# Fitting a minibinder to an HPt domain

The surface our binder covers is mostly helical. Leucines, tyrosines and glycines form its middle, and charged side chains line its rim. It belongs to an HPt domain-containing protein from unclassified Elusimicrobiota.

The target: MPAYKISIDRDLEDLVPAYLENRRKELPEFFALAGAGNFDQLSKAGHKLAGSGGGYGFDRLSELGRRLEELALAEDRQGLEDCLAALKDYLENLEITYS

The starting binder, 83 residues long: MEKRIEEIIEEYKNAGASDQLTQLLRILLFDFAEYVKENGGDTVFKDIDDDDLKSQLENLAKVLNKKYPGLKIEEFLDESFDQ

Co-folded model of the target and the binder:
Amino acid sequence: MPAYKISIDRDLEDLVPAYLENRRKELPEFFALAGAGNFDQLSKAGHKLAGSGGGYGFDRLSELGRRLEELALAEDRQGLEDCLAALKDYLENLEITYS
Amino acid sequence: MEKRIEEIIEEYKNAGASDQLTQLLRILLFDFAEYVKENGGDTVFKDIDDDDLKSQLENLAKVLNKKYPGLKIEEFLDESFDQ
């Protein structure tokens, strides 16, 4: 299975695991929001993810957050499901090296 | 508030904190400032009800206090914003 190999500043090594665990715990809620058509809450979730991801060294999370926000504002249900699937794939397949 | 945040960032940079660590601190402090602005100017850190932001700031504060014990980020977080 392909992995996303990420090099993160060692100063962040005590912060990253809890950040990622919380992002993974949010996934079921995001899928439920998309299924319910709660686009306002989903766009806010995307905005938060876009703002935080790069700060922890995960530029891809920020990119996915921006996409999630845009798709929610557009009320694009298929796009949201595809974006959430990509987010899930990314969060579940990280390989992190601290340097 | 933003000026105060940039001053604290500079203190950590002068103490040797990496660009990535100080960028994360800036992001979370601006998120905190936005929270305070939206919930009244005298909201203190221990009273915020955004559990995710609170835990991120608590974890970051713990790391900063261990690495830079002469700089106390909790004092900034506990400040009253009576503007």

Every structure and effect we discuss is a prediction, and none rests on a binding measurement.

Binder helix 2 lies against the target's Leu12, Gly55 and Tyr56, while helix 3 meets the target's Leu15 and Tyr19. We compare each mutant with the reference, the best design so far, beginning with the starting binder. All replacements are in the binder.

## 1. Positions 27 and 56

We begin with Ile27 to Met and Gln56 to Asn, and the mutant is predicted to bind worse. In helix 2, Met27 rests on the target's Ser52 and Gly55, where isoleucine only grazed the surface. In helix 3, Gln56 lay against the target's Tyr19 and Tyr56, hydrogen-bonding to the latter, but the shorter asparagine hardly reaches either. Binder Gln20 also loses a hydrogen bond to the target's Gly54 backbone. The lost tyrosine contacts may outweigh what methionine adds.

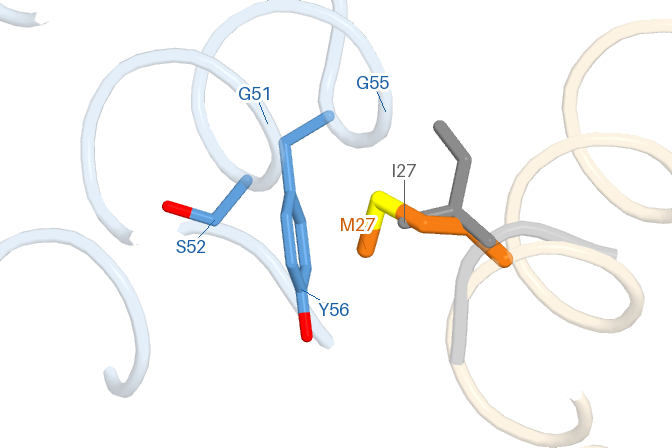
Ile27 to Met near the target's Gly51, Ser52, Gly55 and Tyr56, with the old side chain gray, the new one orange and target residues blue. Throughout, dashed lines are the polar contacts of just the one model drawn; the text goes by what most predictions agree on, which may be fewer bonds.

## 2. Positions 31 and 49

Asp31 to Met with Asp49 to Glu is predicted to improve binding. Neither aspartate had a lasting contact, and Glu49, in a loop, still has none. Met31, however, reaches from helix 2 to the target's Ser52. A flexible, nonpolar side chain covering this small residue is the likelier explanation, though the replacements are not tested separately. We carry both into the new reference.

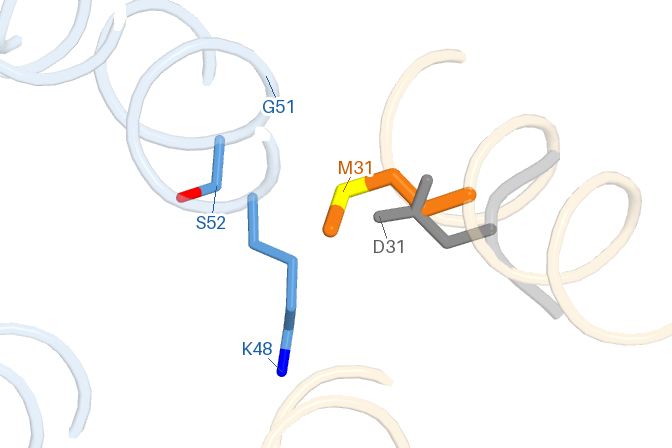
Asp31 to Met beside the target's Lys48, Gly51 and Ser52.

## 3. Positions 20 and 27

With Gln20 to Ala and Ile27 to Thr, both in helix 2, the mutant is predicted to bind better. Alanine keeps glutamine's contacts with the target's Asp9 and Leu12. Threonine settles against the target's Ser52 and Gly55, which isoleucine only brushed, and binder Glu34 gains a hydrogen bond to the target's His47. Perhaps the smaller pair lets the helix sit more snugly. Both join the reference.

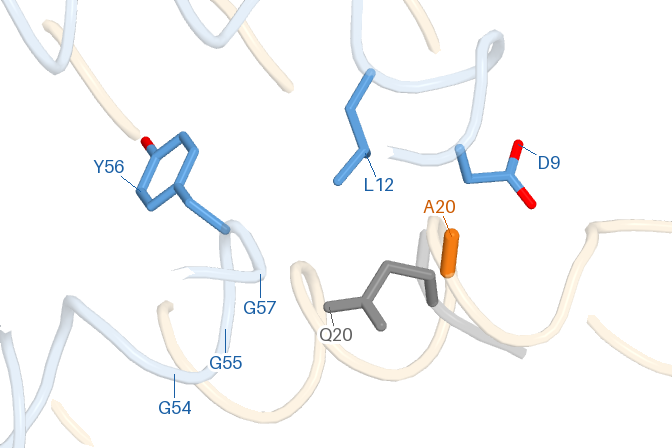
Gln20 to Ala among the target's Asp9, Leu12, Gly55 and Tyr56.

## 4. Positions 14 and 51

Asn14 to Asp and Asp51 to Glu leave predicted binding about the same. These positions, in helices 1 and 3, do not engage the target before or after. The reference stands.

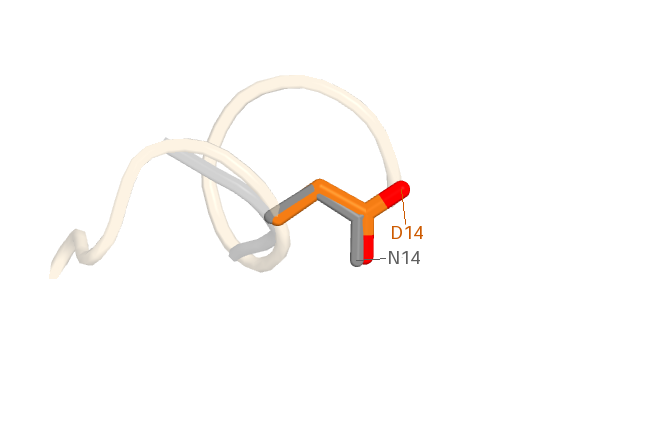
Asn14 to Asp, with no target residue close enough to draw.

## 5. Positions 22 and 67

Thr22 to Ile plus Lys67 to Ile is predicted to bind about as well as the reference. Position 22 stays out of contact, while Ile67, in helix 3, gives up lysine's salt bridge to the target's Asp11. Binder Gln23 moves against the target's Gly55. The bridge may be worth little, as is common where water competes for charges.

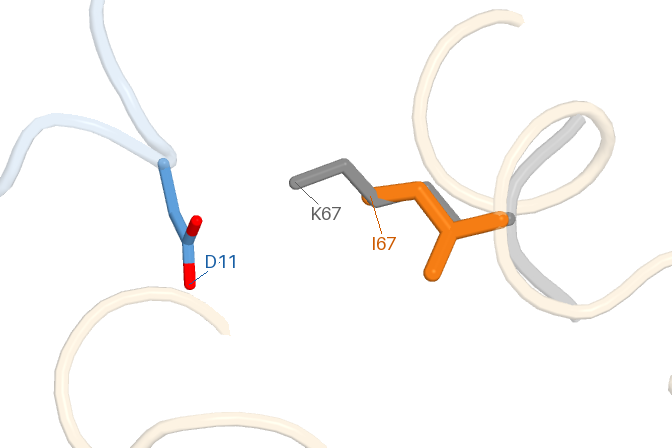
Lys67 to Ile near the target's Asp11.

## 6. Positions 24 and 52

Now take Leu24 to Phe and Asp52 to Glu, which are predicted to impair binding greatly. Leu24 sits in helix 2 against the target's Leu12, Gly55 and Tyr56; phenylalanine keeps these and adds Leu15. Glu52, in helix 3, retains the salt bridge to the target's Arg23 and gains a hydrogen bond to its Asn22. But binder Gln56 no longer lies against the target's tyrosines, and binder Leu21 leaves the target's Asp11. The larger side chains seem to disturb their neighbours' fit.

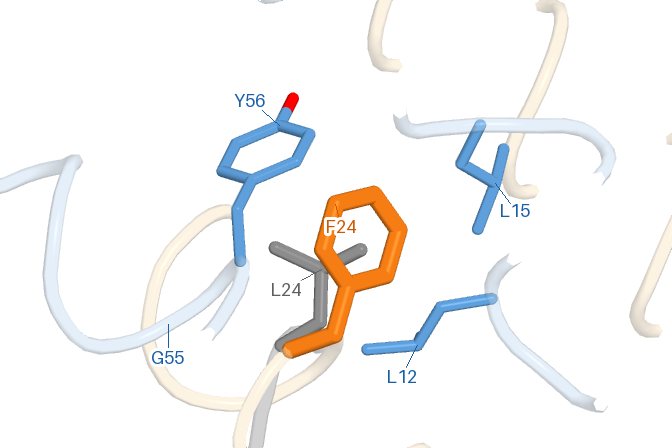
Leu24 to Phe amid the target's Leu12, Leu15, Gly55 and Tyr56.

## 7. Positions 66 and 67

For Lys66 to Arg with Lys67 to Ile, predicted binding hardly changes. Arg66 forms a salt bridge to the target's Asp14, which lysine did not, while Ile67 drops the one to the target's Asp11. Either the changes cancel or neither matters much.

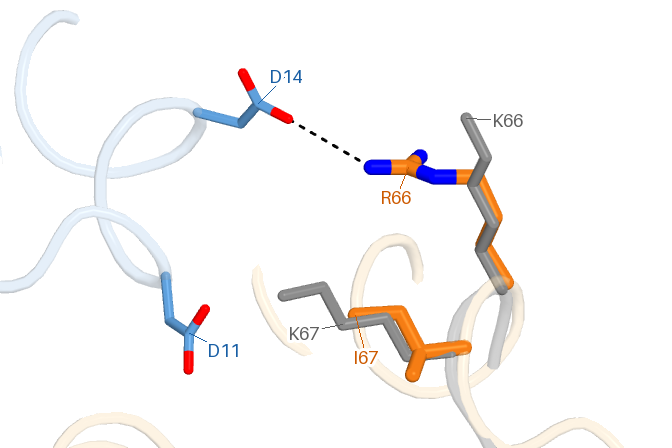
Lys66 to Arg and Lys67 to Ile by the target's Asp11 and Asp14.

## 8. Positions 21 and 59

The mutant carrying Leu21 to Phe and Asn59 to Val is predicted to bind far worse. Phe21 keeps leucine's contact with the target's Asp11 and extends to its Leu15. Val59, in helix 3, meets that same leucine more firmly than asparagine did, as do binder Leu24 and Leu60. These gains do not explain the result, although crowding is possible.

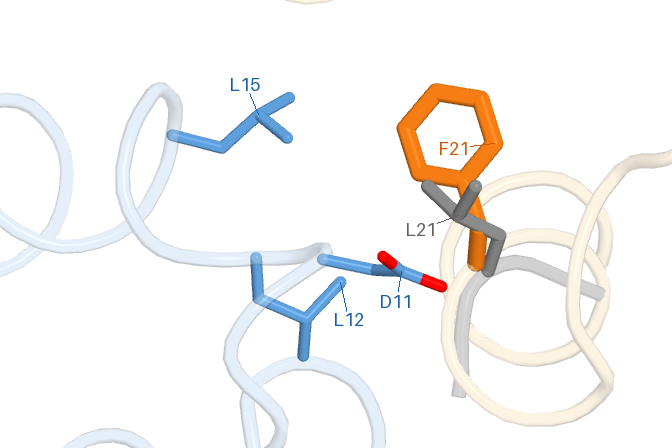
Leu21 to Phe beside the target's Asp11, Leu12 and Leu15.

## 9. Positions 23 and 67

Gln23 to Lys and Lys67 to Ile make no appreciable difference to predicted binding. In helix 2, glutamine skimmed the target's Gly55; lysine lies along it and hydrogen-bonds to the neighbouring Gly54 backbone. Ile67 again lacks the salt bridge, so we may be seeing another trade.

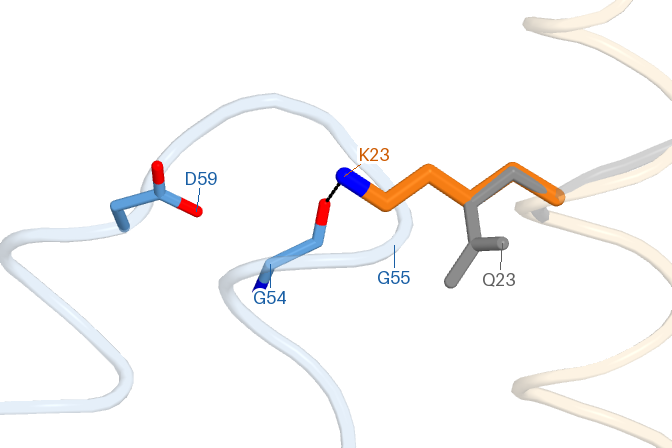
Gln23 to Lys near the target's Gly54, Gly55 and Asp59.

## 10. Positions 24 and 56

Combining Leu24 to Trp with Gln56 to Ser is predicted to impair binding severely. Tryptophan gives up the target's Gly55 and spreads onto its Leu15, Val16 and Tyr19. Serine loses all of glutamine's tyrosine contacts, and binder Leu21 leaves the target's Asp11. A big ring, even with new contacts elsewhere along helix 2, apparently cannot replace the original arrangement.

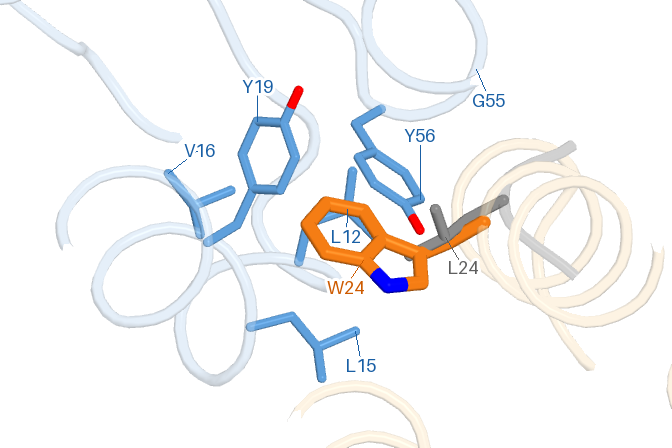
Leu24 to Trp among the target's Leu12, Leu15, Val16, Tyr19, Gly55 and Tyr56.

## 11. Positions 23 and 66

Gln23 to Lys with Lys66 to Arg is predicted to bind much like the reference. Lys23 makes its hydrogen bond to the target's Gly54, and Arg66 its salt bridge to the target's Asp14. This time Lys67 stays, so there is no loss to offset. These extra polar links seem to buy little.

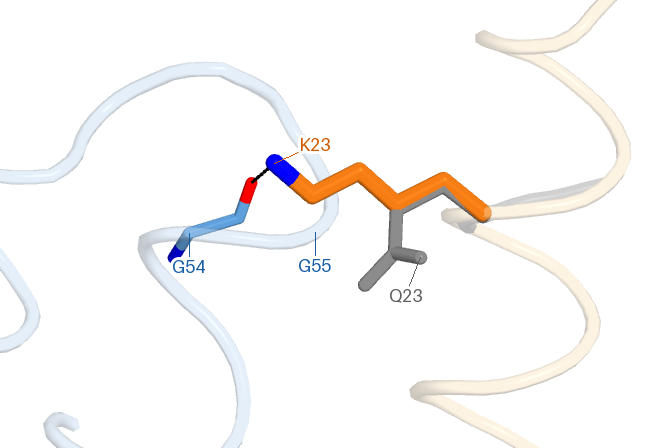
Gln23 to Lys over the target's Gly54 and Gly55.

## 12. Positions 44 and 48

Predicted binding is essentially unchanged by Val44 to Arg and Ile48 to Val. Both are loop positions, and neither the old nor the new side chains hold on to the target.

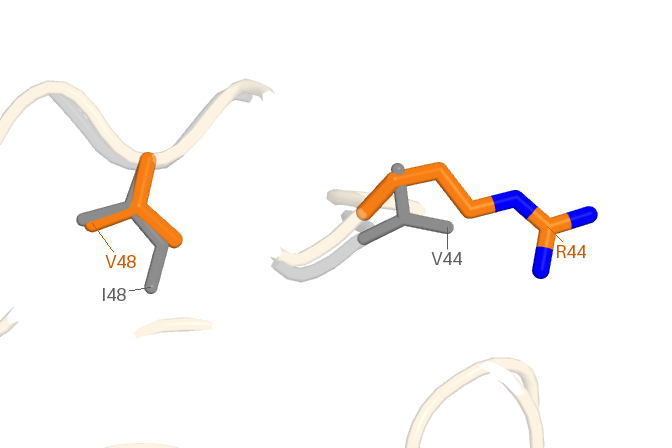
Val44 to Arg and Ile48 to Val, with no target residue in drawing range.

## 13. Positions 23 and 49

Gln23 to Lys, now with Glu49 to Gln, is predicted to bind neither better nor worse. Lysine again meets the target's Gly54 and Gly55, while position 49 stays uninvolved. Its charge appears dispensable, which supports Met31 as the useful replacement in mutant 2.

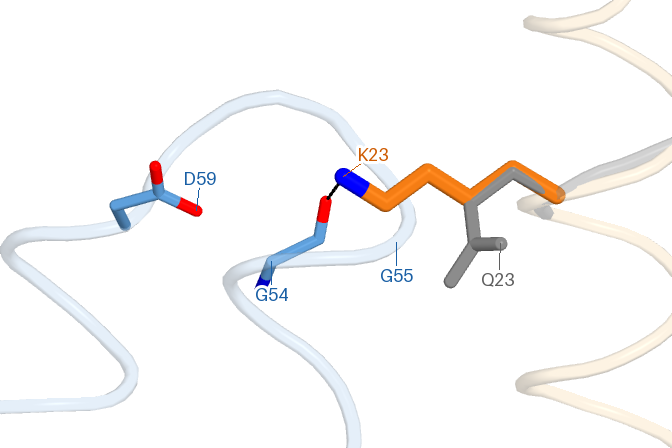
Gln23 to Lys alongside the target's Gly54, Gly55 and Asp59.

## 14. Positions 60 and 63

Leu60 to Arg and Val63 to Phe, both in helix 3, are predicted to make binding much worse. Arginine presses against the target's Leu15, which leucine touched lightly. Phenylalanine loses valine's firm contact there and only grazes the target's Asp11, Asp14 and Leu15. A charge beside a nonpolar patch could be costly, as could a poorly seated ring.

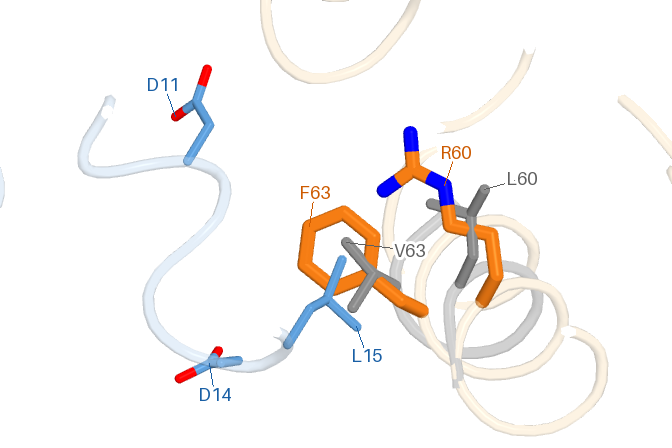
Leu60 to Arg and Val63 to Phe near the target's Asp11, Asp14 and Leu15.

## 15. Positions 2 and 79

With Glu2 to Lys and Glu79 to Gly, predicted binding stays level. Both remove negative charges near the binder's ends, where no lasting target contact is made or lost.

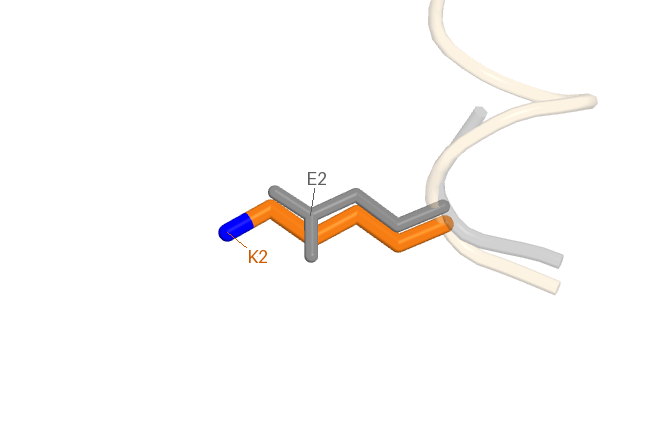
Glu2 to Lys, with no target residue near enough to show.

## 16. Positions 7 and 74

Glu7 to Lys and Glu74 to Tyr are predicted to have little effect on binding. In helices 1 and 4, neither the reversed charge nor the new ring finds a partner on the target.

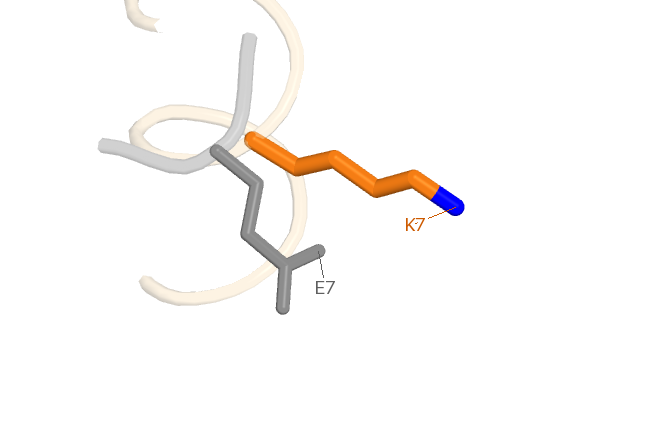
Glu7 to Lys, too far from the target for any of its residues to appear.

## 17. Positions 24 and 56

After Leu24 to Ile and Gln56 to Glu, the mutant is predicted to bind far worse. Isoleucine trades the target's Gly55 for its Leu15. Glutamate abandons the tyrosines for a hydrogen bond to the target's Asn22 and a salt bridge to its Arg23. Binder Leu21 again leaves the target's Asp11. Both replacements preserve size, so shape and charge probably matter as well as bulk.

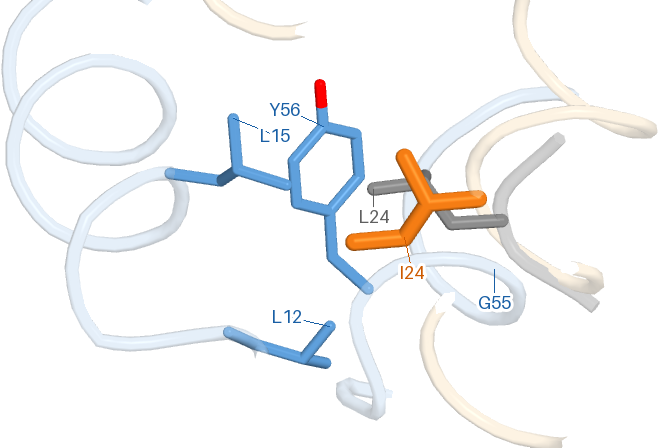
Leu24 to Ile against the target's Leu12, Leu15, Gly55 and Tyr56.

## 18. Positions 48 and 81

Ile48 to Val with Phe81 to His is predicted to leave binding about where it was. Both loop positions remain free of lasting target contacts, and we keep the reference.

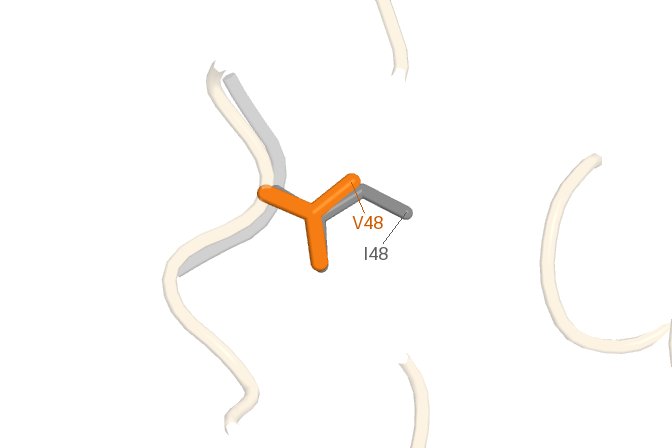
Ile48 to Val, with no target residue close enough to show.

## What this target wants

The best design overall is mutant 3, which is predicted to bind better than the start. It carries Gln20 to Ala, Ile27 to Thr, Asp31 to Met and Asp49 to Glu, and its modelled interface is a confident one.

The final binder: MEKRIEEIIEEYKNAGASDALTQLLRTLLFMFAEYVKENGGDTVFKDIEDDDLKSQLENLAKVLNKKYPGLKIEEFLDESFDQ

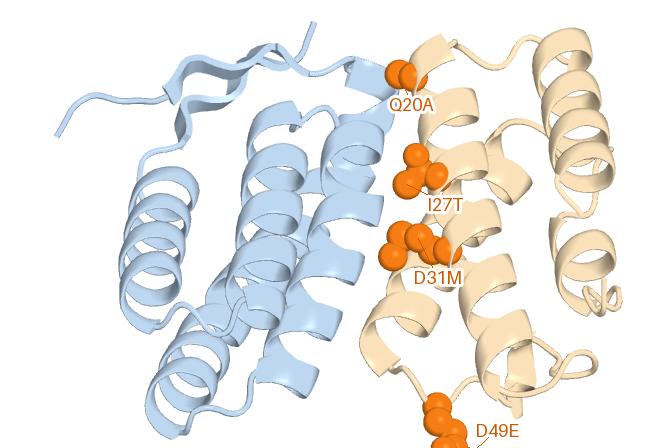
The final complex, with the target pale blue, the binder pale orange and side chains that differ from the start as orange spheres.

Along binder helix 2, the predictions favor small residues at 20 and 27, leucines at 21 and 24, and methionine at 31 over the target's Ser52. In helix 3, they favor neutral Gln56 against the target's tyrosines, with nonpolar Leu60 and compact Val63 by its Leu15. Every mutant altering binder Leu24 or Gln56 is predicted to bind worse, though these preferences all come from paired replacements.

At the rim, binder Ser18, Glu34, Asp50 and Asp52 pair with the target's Asp11, His47, Lys48 and Arg23, respectively. Binder Lys67 appears replaceable, and extra polar links from 23 or 66 bring no predicted gain. The predictions argue against aromatic rings at binder positions 21, 24 and 63, charge at 56 or 60, and any added contact that unseats the middle of the interface.